Interviewer: The target is a pentapeptide repeat-containing protein from Spirosoma, with this sequence: MHTFYLQTCDGDLIAEVSIAENSLTMAVQQAIDNNIDLSDADFQGKNLDSLLAAGAQLNRANFSQSSLVGADFSGAQLKDTSFAYADLTGAIFSNSSLNLLTDFTGSIMMNTIYETG

The starting minibinder has this sequence: QSIPREEAFAILGDQLKFLHGVAKAFKLEVKEDQVKEQLFRYLKNFAKSPEEARRFVEEFAKTEEYKKILKEMKQ

Predicted complex (target, then binder):
């Protein structure tokens, strides 16, 4: 078993996730599947390729400098979320909740799907 | 150390054009206070202090370049 500590940017614990795989992506995906609120979560610089984050609560989360190739954020809450300098190649944002404070500065957005509501 | 005013305005101009592209791609509602906040957050990475960054953003917001792009961003 591998244990992952999901924390806010201020270092407060959001969730402790224990899974068989040594994969942060799988741990985060399990938290999302369990409807854990990941608002303010700190994922700076992490590899989260192919993350299934549909409908996830991620307002103000920090994905700056992360790898999110092929991640699915469909319907996710992403207001004030940072994707600065992240690799968003192939990421999906369909029907996600964004505002102008959602930060895409320097991100790679090749084949990114933008259809939002 | 302080950045020169001209360099600060070039940085802000480039970021404003980028924000225009993002707002268009995601069809986001453009609010000037959020534009200024994004410009401030970006320039803060280059400026000596948050106060200097805020001052340059307010000065930049008085320029014709800023006003023209903001008008285009709002439609």
């Amino acid at each position: 078993m591998h244990t992952f500590y999901l924390q806010t940017c201020d270092g407060d614990l959001i969730a402790e996730v224990s899974i068989a795989e040594n994969s942060l992506t799988m741990a985060v995906q399990q938290a999302i599947d369990n409807n854990i609120d990941l608002s303010d979560a700190d994922f700076q610089g992490k590899n989260l390729d192919s993350l299934l984050a549909a409908g996830a609560q991620l307002n103000r989360a920090n994905f700056s400098q992360s790898s999110l190739v092929g991640a699915d954020f469909s319907g996710a809450q992403l207001k004030d979320t940072s994707f600065a300098y992240a690799d968003l190649t192939g990421a999906i944002f369909s029907n996600s909740s964004l505002n102008l404070l959602t930060d895409f500065t320097g991100s790679i957005m090749m084949n990114t799907i933008y259809e939002t509501g | 150390q302080s950045i020169p005013r001209e360099e600060a305005f070039a940085i802000l101009g480039d970021q404003l054009k980028f924000l225009h592209g993002v707002a268009k791609a995601f069809k986001l509602e453009v609010k000037e206070d959020q534009v200024k906040e994004q410009l401030f957050r970006y320039l803060k990475n280059f400026a000596k202090s948050p106060e200097e960054a805020r001052r340059f953003v307010e000065e930049f917001a008085k320029t014709e370049e800023y006003k023209k792009i903001l008008k285009e961003m709002k439609q």

Designer: Nothing here is measured; all structures and effects on binding are computed predictions.

Interviewer: Tell me what F26K, in the binder's first helix, does to affinity for the target.

Designer: It sharply lowers predicted affinity. F26 nestles among the target's F93, L98, F104, M109 and Y114 and makes a backbone hydrogen bond to its T116. With lysine, no reliable complex emerges, probably because a charge is costly to bury among those hydrophobic side chains. The starting design remains the current lead.

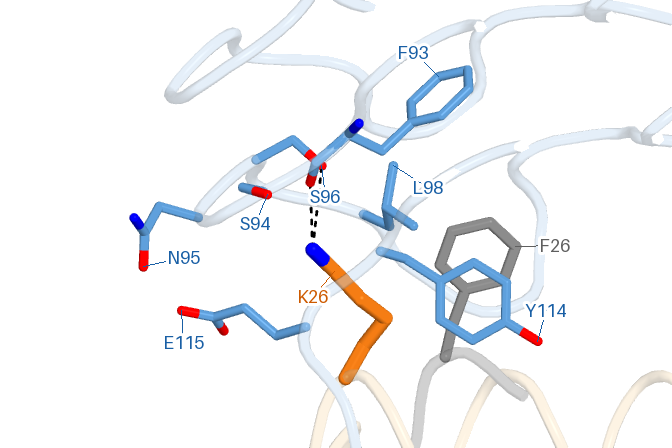
F26K near target F93, L98 and Y114, with the old side chain gray, the new one orange and target residues blue. In every panel, a dashed line is a polar contact in that particular model; the description keeps to bonds found in a majority of the models.

Interviewer: Would the A23F/Q34R mutant bind less well than the current lead?

Designer: Yes, far less well in the prediction. A23, in the first helix, grazes target L100, while Q34, in the second, rests against target L100 and L101. The mutant cannot be placed with confidence. Crowding by phenylalanine or an unsuitable arginine could be responsible, but their effects cannot be separated.

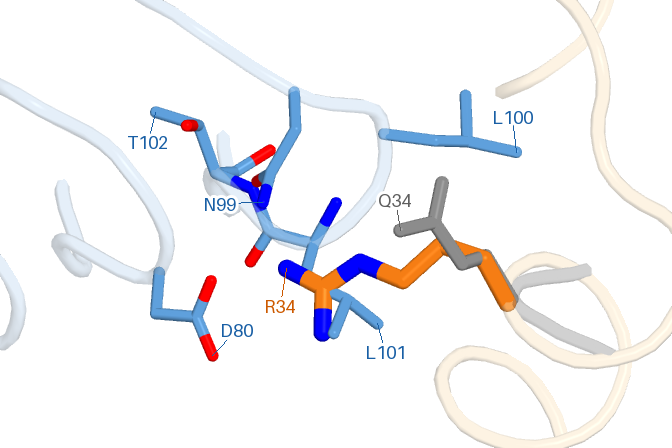
Q34R laid onto the earlier design's pose, near target D80, L100 and L101.

Interviewer: Characterise the effect of L28K/V35P on binding.

Designer: Very unfavourable: predicted binding suffers greatly. The binder's loop residue L28 lies against target L98 and L100, and V35 in the second helix also meets L100. The mutant has no convincing bound arrangement. Lysine brings charge to a greasy patch and proline tends to disrupt helices, so either could do harm.

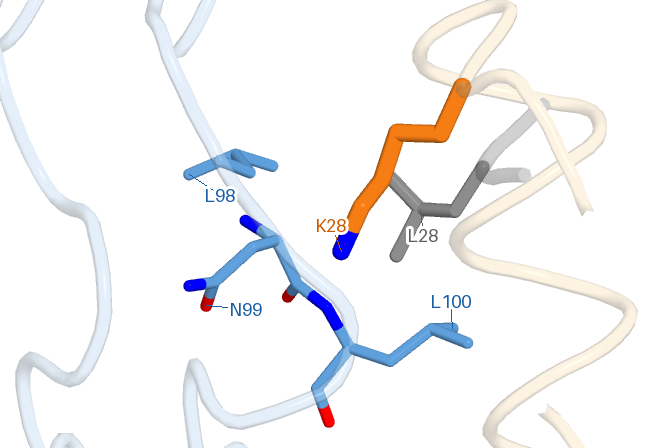
L28K beside target L98, N99 and L100.

Interviewer: Is binding diminished in the E37A mutant?

Designer: Yes, modelled binding is diminished. E37, in the second helix, leans on target L101, which alanine scarcely reaches. Glutamate's carbon stem probably helps cover that leucine. Binder R41 gains a salt bridge to target D103, apparently too little to compensate.

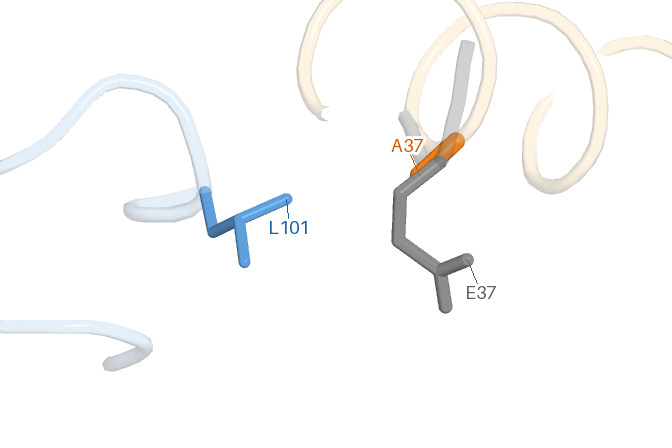
E37A beside target L101.

Interviewer: Does V30M render the binder less effective?

Designer: Yes, it is predicted to be much less effective. V30 sits in the binder's loop, just brushing target L100, and methionine leaves the binding mode uncertain. Such a slight contact hardly explains the loss, though the longer side chain might disturb the loop.

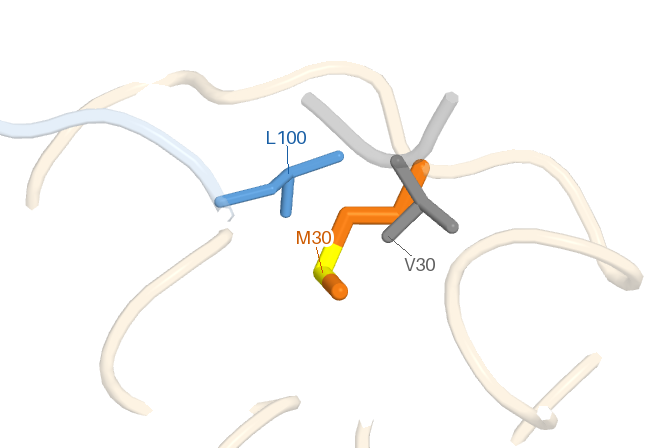
V30M beside target L100.

Interviewer: Tell me what Q34E does to affinity.

Designer: It raises predicted affinity, and this mutant becomes the current lead. Glutamate lies against target L100 and L101 as glutamine does, while binder R41 gains a salt bridge to target D80. Keeping the shape while adding a charge may settle the second helix favourably, although the contacts at position 34 do not themselves explain the gain.

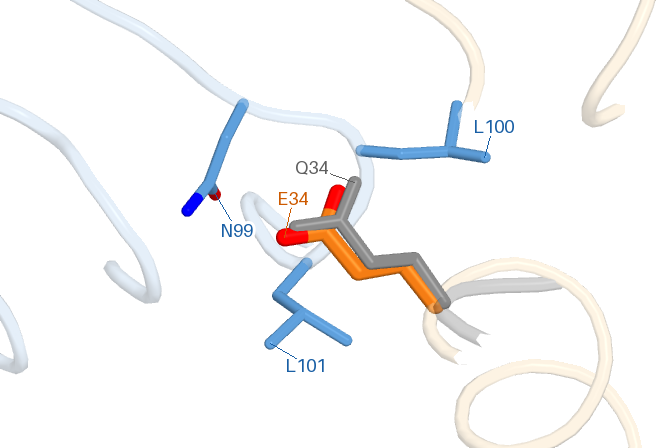
Q34E beside target N99, L100 and L101.

Interviewer: Would the V22Y mutant bind less well than the current lead?

Designer: Yes, it is expected to bind far less well. V22, in the first helix, touches target F104. Tyrosine keeps that contact, reaches target L100 and hydrogen-bonds to the backbone of target N99. However, binder Q15 loses its hydrogen bond to target T105, and binder F18 leaves target F104 and T105. The large ring seems to lever the helix away, costing more than its new contacts provide.

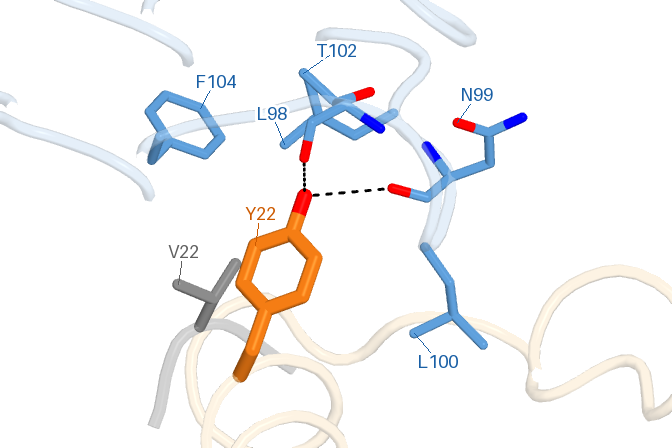
V22Y among target N99, L100 and F104.

Interviewer: Characterise the effect of E34F on binding.

Designer: Strongly unfavourable, as computed. E34 lies along target L100 and L101, but with phenylalanine there is no dependable docking. Neighbouring leucines do not guarantee that a hydrophobic residue will fit; perhaps this spot needs a flexible chain with a polar tip.

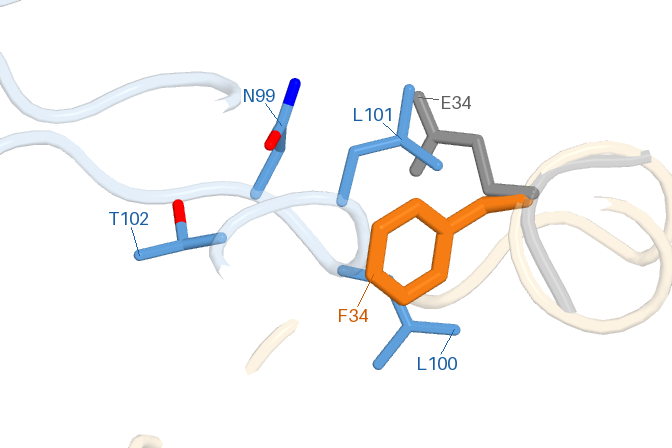
E34F laid onto the earlier design's pose, near target N99, L100 and L101.

Interviewer: Is binding diminished in the A25I/Q38W mutant?

Designer: Yes, predicted binding is diminished. In the first helix, isoleucine retains alanine's contact with target Y114. In the second, tryptophan touches target L101 and D103 but gives up Q38's hydrogen bonds to the backbone of target L100 and L101. Binder L19 and E34 gain contacts around target N99 and L100, yet binder F18 and V22 lose target F104, and binder Q15 loses its bond to target T105. Added bulk from either change may tilt the binder.

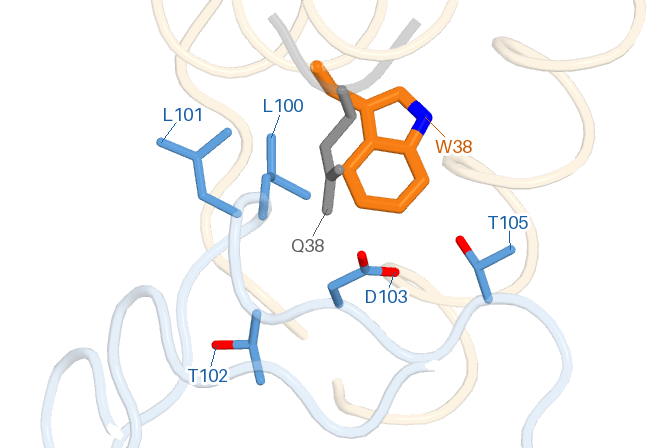
Q38W near target L100, L101, D103 and T105.

Interviewer: Does E37Y render the binder less effective?

Designer: Yes, far less effective in the model. Tyrosine still meets target L101, but binder R41 trades its salt bridge with target D80 for a hydrogen bond to the L101 backbone. Since alanine also fares worse here, glutamate may contribute both a suitable length and a charge that helps orient R41, one helical turn away.

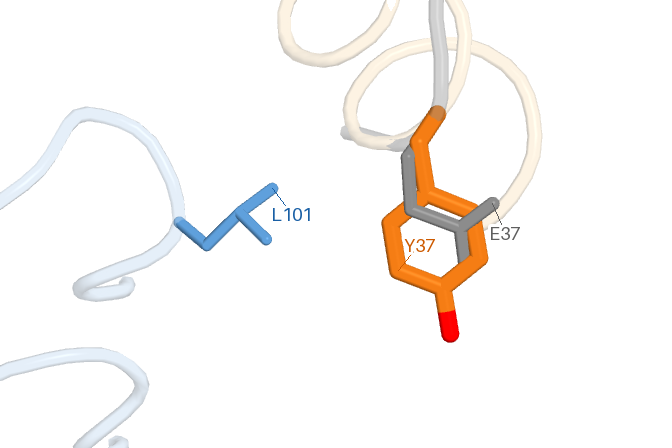
E37Y beside target L101.

Interviewer: Tell me what Q38V/R41Y does to affinity.

Designer: It lowers computed affinity greatly. Valine touches target L101 but cannot reproduce glutamine's hydrogen bonds to the target backbone. Tyrosine, also in the second helix, loses arginine's salt bridge to target D80 and finds no lasting partner. Binder L19 and V30 gain contact with target L100, but one or both polar losses probably outweigh that.

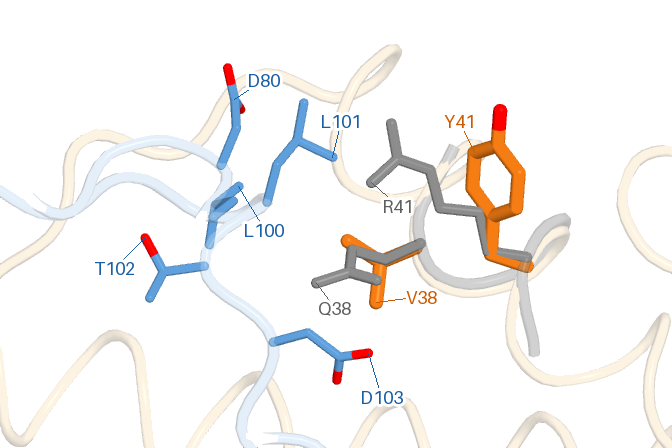
Q38V/R41Y near target D80, L100, L101 and D103.

Interviewer: Would the Q15Y/Q38K mutant bind less well than the current lead?

Designer: Yes, less well, according to the prediction. In the first helix, tyrosine keeps the hydrogen bond to target T105 and also rests against it. Lysine touches target L101 and forms a salt bridge with target D103, but Q38's bonds to the target backbone disappear, as does the bridge from binder R41 to target D80. The new ion pair may not repay the cost of taking lysine out of water.

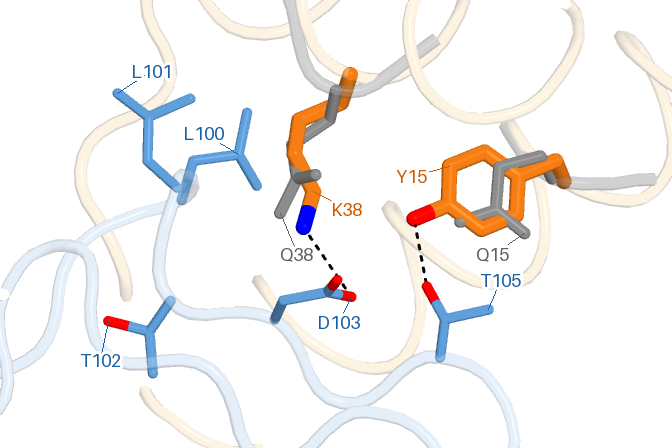
Q15Y/Q38K near target L101, D103 and T105.

Interviewer: Characterise the effect of F18M on binding.

Designer: Neutral: predicted binding is essentially unaltered. F18, in the first helix, covers target F104 and T105, whereas methionine only skims T105. Binder V35 loses its contact with target L100, and binder Q38 its hydrogen bond there. Meanwhile binder V30, E34 and R41 pick up target L100, N99 and L101 respectively, which may balance the losses. The current lead keeps F18.

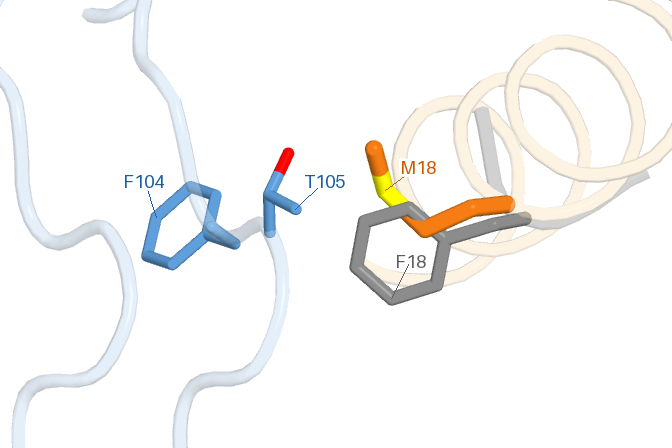
F18M beside target F104 and T105.

Interviewer: Is binding diminished in the F26W/R41W mutant?

Designer: Yes, severely so in the prediction. The current lead has F26 in the target's hydrophobic cluster around F93 and F104, and R41 paired with target D80. The mutant yields no trustworthy complex. Tryptophan may be too large for the cluster, but the simultaneous change at 41 prevents assigning the blame.

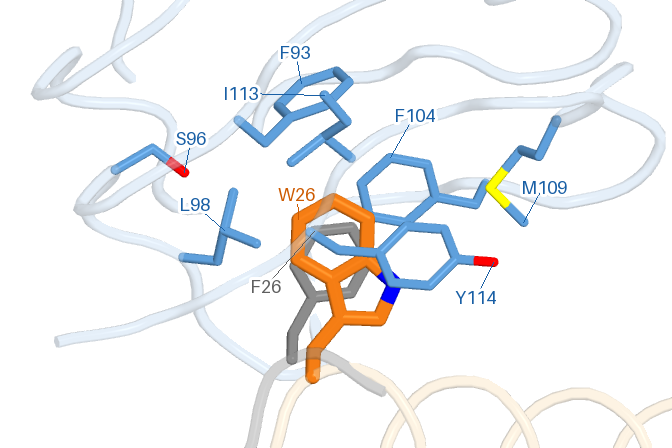
F26W among target F93, L98, F104, M109 and Y114.

Interviewer: Does A23G render the binder less effective?

Designer: No, it is predicted to be about equally effective. Alanine and glycine both make only glancing contact with target L100, so the methyl group probably adds little. Binder E34 and V35 lose that leucine, while binder V30 gains it and E34 meets target N99. The change is not carried forward.

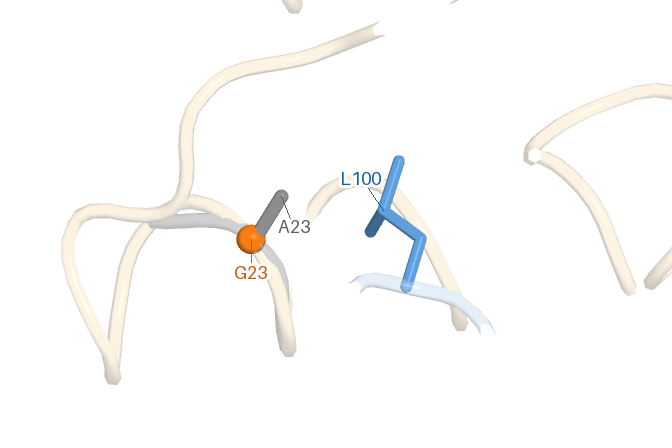
A23G beside target L100.

Interviewer: Tell me what Q15Y/Q38M does to affinity.

Designer: It raises predicted affinity, and both changes join Q34E in the current lead. Tyrosine adds close contact with target T105 while preserving the hydrogen bond. Methionine stretches across target L101 and D103, and the design improves despite losing Q38's bonds to the target backbone and binder R41's bridge to target D80. Comparison with Q15Y/Q38K shows that methionine suits position 38 better than lysine, plausibly because it offers reach without charge. Neither change appears alone, so the gain belongs to the pair.

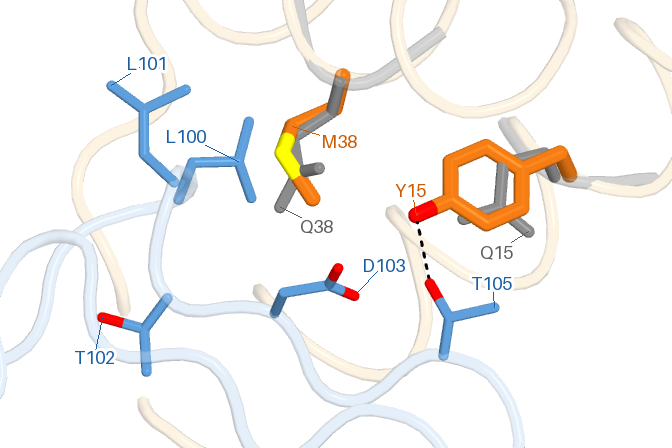
Q15Y/Q38M near target L101, D103 and T105.

Interviewer: Would the Y15H/M38L mutant bind less well than the current lead?

Designer: Yes, much less well, as modelled. Histidine touches target T105 without the hydrogen bond, and leucine meets target L100 and L101 instead of spanning L101 and D103. Binder L28 and E34 also lose target L100, and binder E37 loses target L101. The shorter ring, the branched leucine or both may shift how the binder sits.

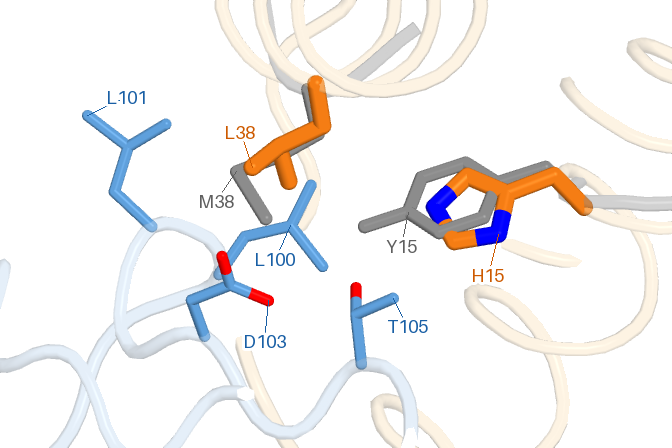
Y15H/M38L near target L100, L101, D103 and T105.

Interviewer: Characterise the effect of Y15E on binding.

Designer: Unfavourable: expected binding suffers. Glutamate both touches and hydrogen-bonds to target T105, as tyrosine does, so the contacts leave the loss unexplained. Repulsion from nearby target D103 is one possibility, and less buried surface is another.

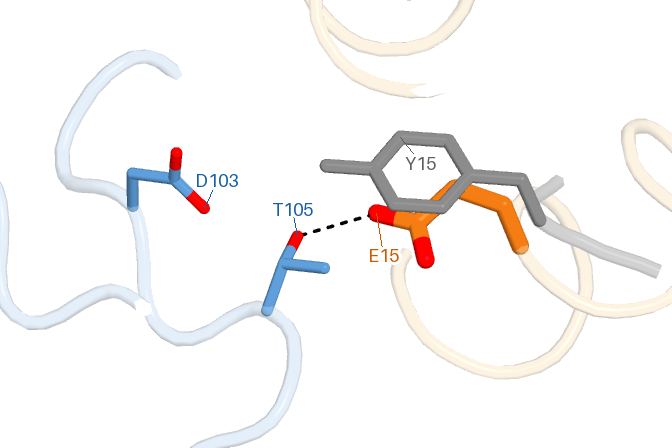
Y15E near target D103 and T105.

Interviewer: Is binding diminished in the F18M/E34V mutant?

Designer: Yes, predicted binding is greatly diminished. In the current lead, F18 meets target F104 and T105, and E34 meets target L100 and L101; the mutant has no well-defined placement. F18M alone is neutral in an earlier lead, which casts suspicion on valine, an uncharged residue less suited to helices. The background differs here, though, so that remains an inference.

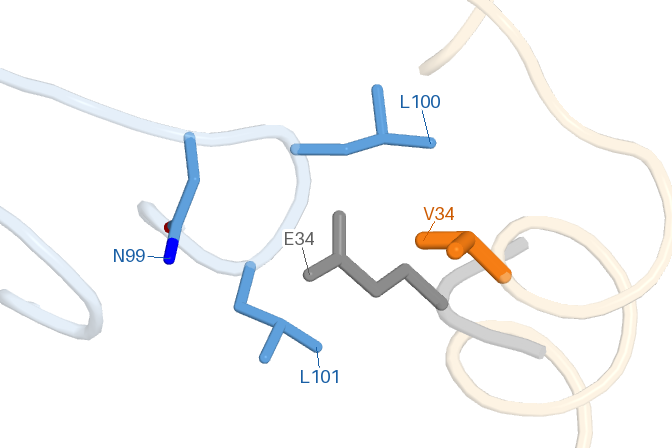
E34V beside target N99, L100 and L101.

Interviewer: Which design comes out best overall?

Designer: The Q15Y/Q34E/Q38M mutant, which has a confidently modelled interface and is predicted to bind far better than the starting design. Its sequence is: QSIPREEAFAILGDYLKFLHGVAKAFKLEVKEDEVKEMLFRYLKNFAKSPEEARRFVEEFAKTEEYKKILKEMKQ

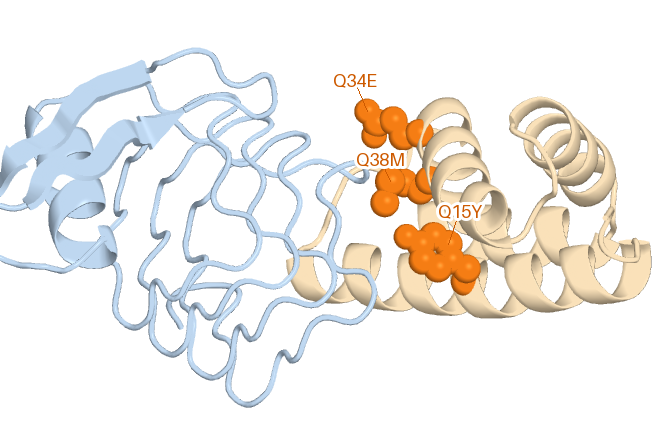
The whole final complex, with the target pale blue, the binder pale orange and the Q15Y/Q34E/Q38M side chains as orange spheres.

Interviewer: What does this target want from a binder?

Designer: The predictions favour closely sized side chains covering its hydrophobic loops. Binder F26 occupies the cluster of target F93, L98, F104, M109 and Y114, flanked by compact V22 and A25, while binder L28 and V35 cover target L100. Around target T105, they favour a hydrogen-bonding tyrosine at binder position 15, alongside F18 and Y42. Along target L100, L101 and D103, they favour glutamates at binder positions 34 and 37 and, together with Y15, a flexible, uncharged methionine at 38. Methionine at 18 and glycine at 23 are each tolerated without benefit.

They argue against lysine at binder position 26, bulkier residues at 22 and 30, aromatic rings at 34 and 37, trimming 37 to alanine, and negative charge at 15. They also give no automatic reward for an extra hydrogen bond or salt bridge, especially when it comes at the expense of contacts elsewhere.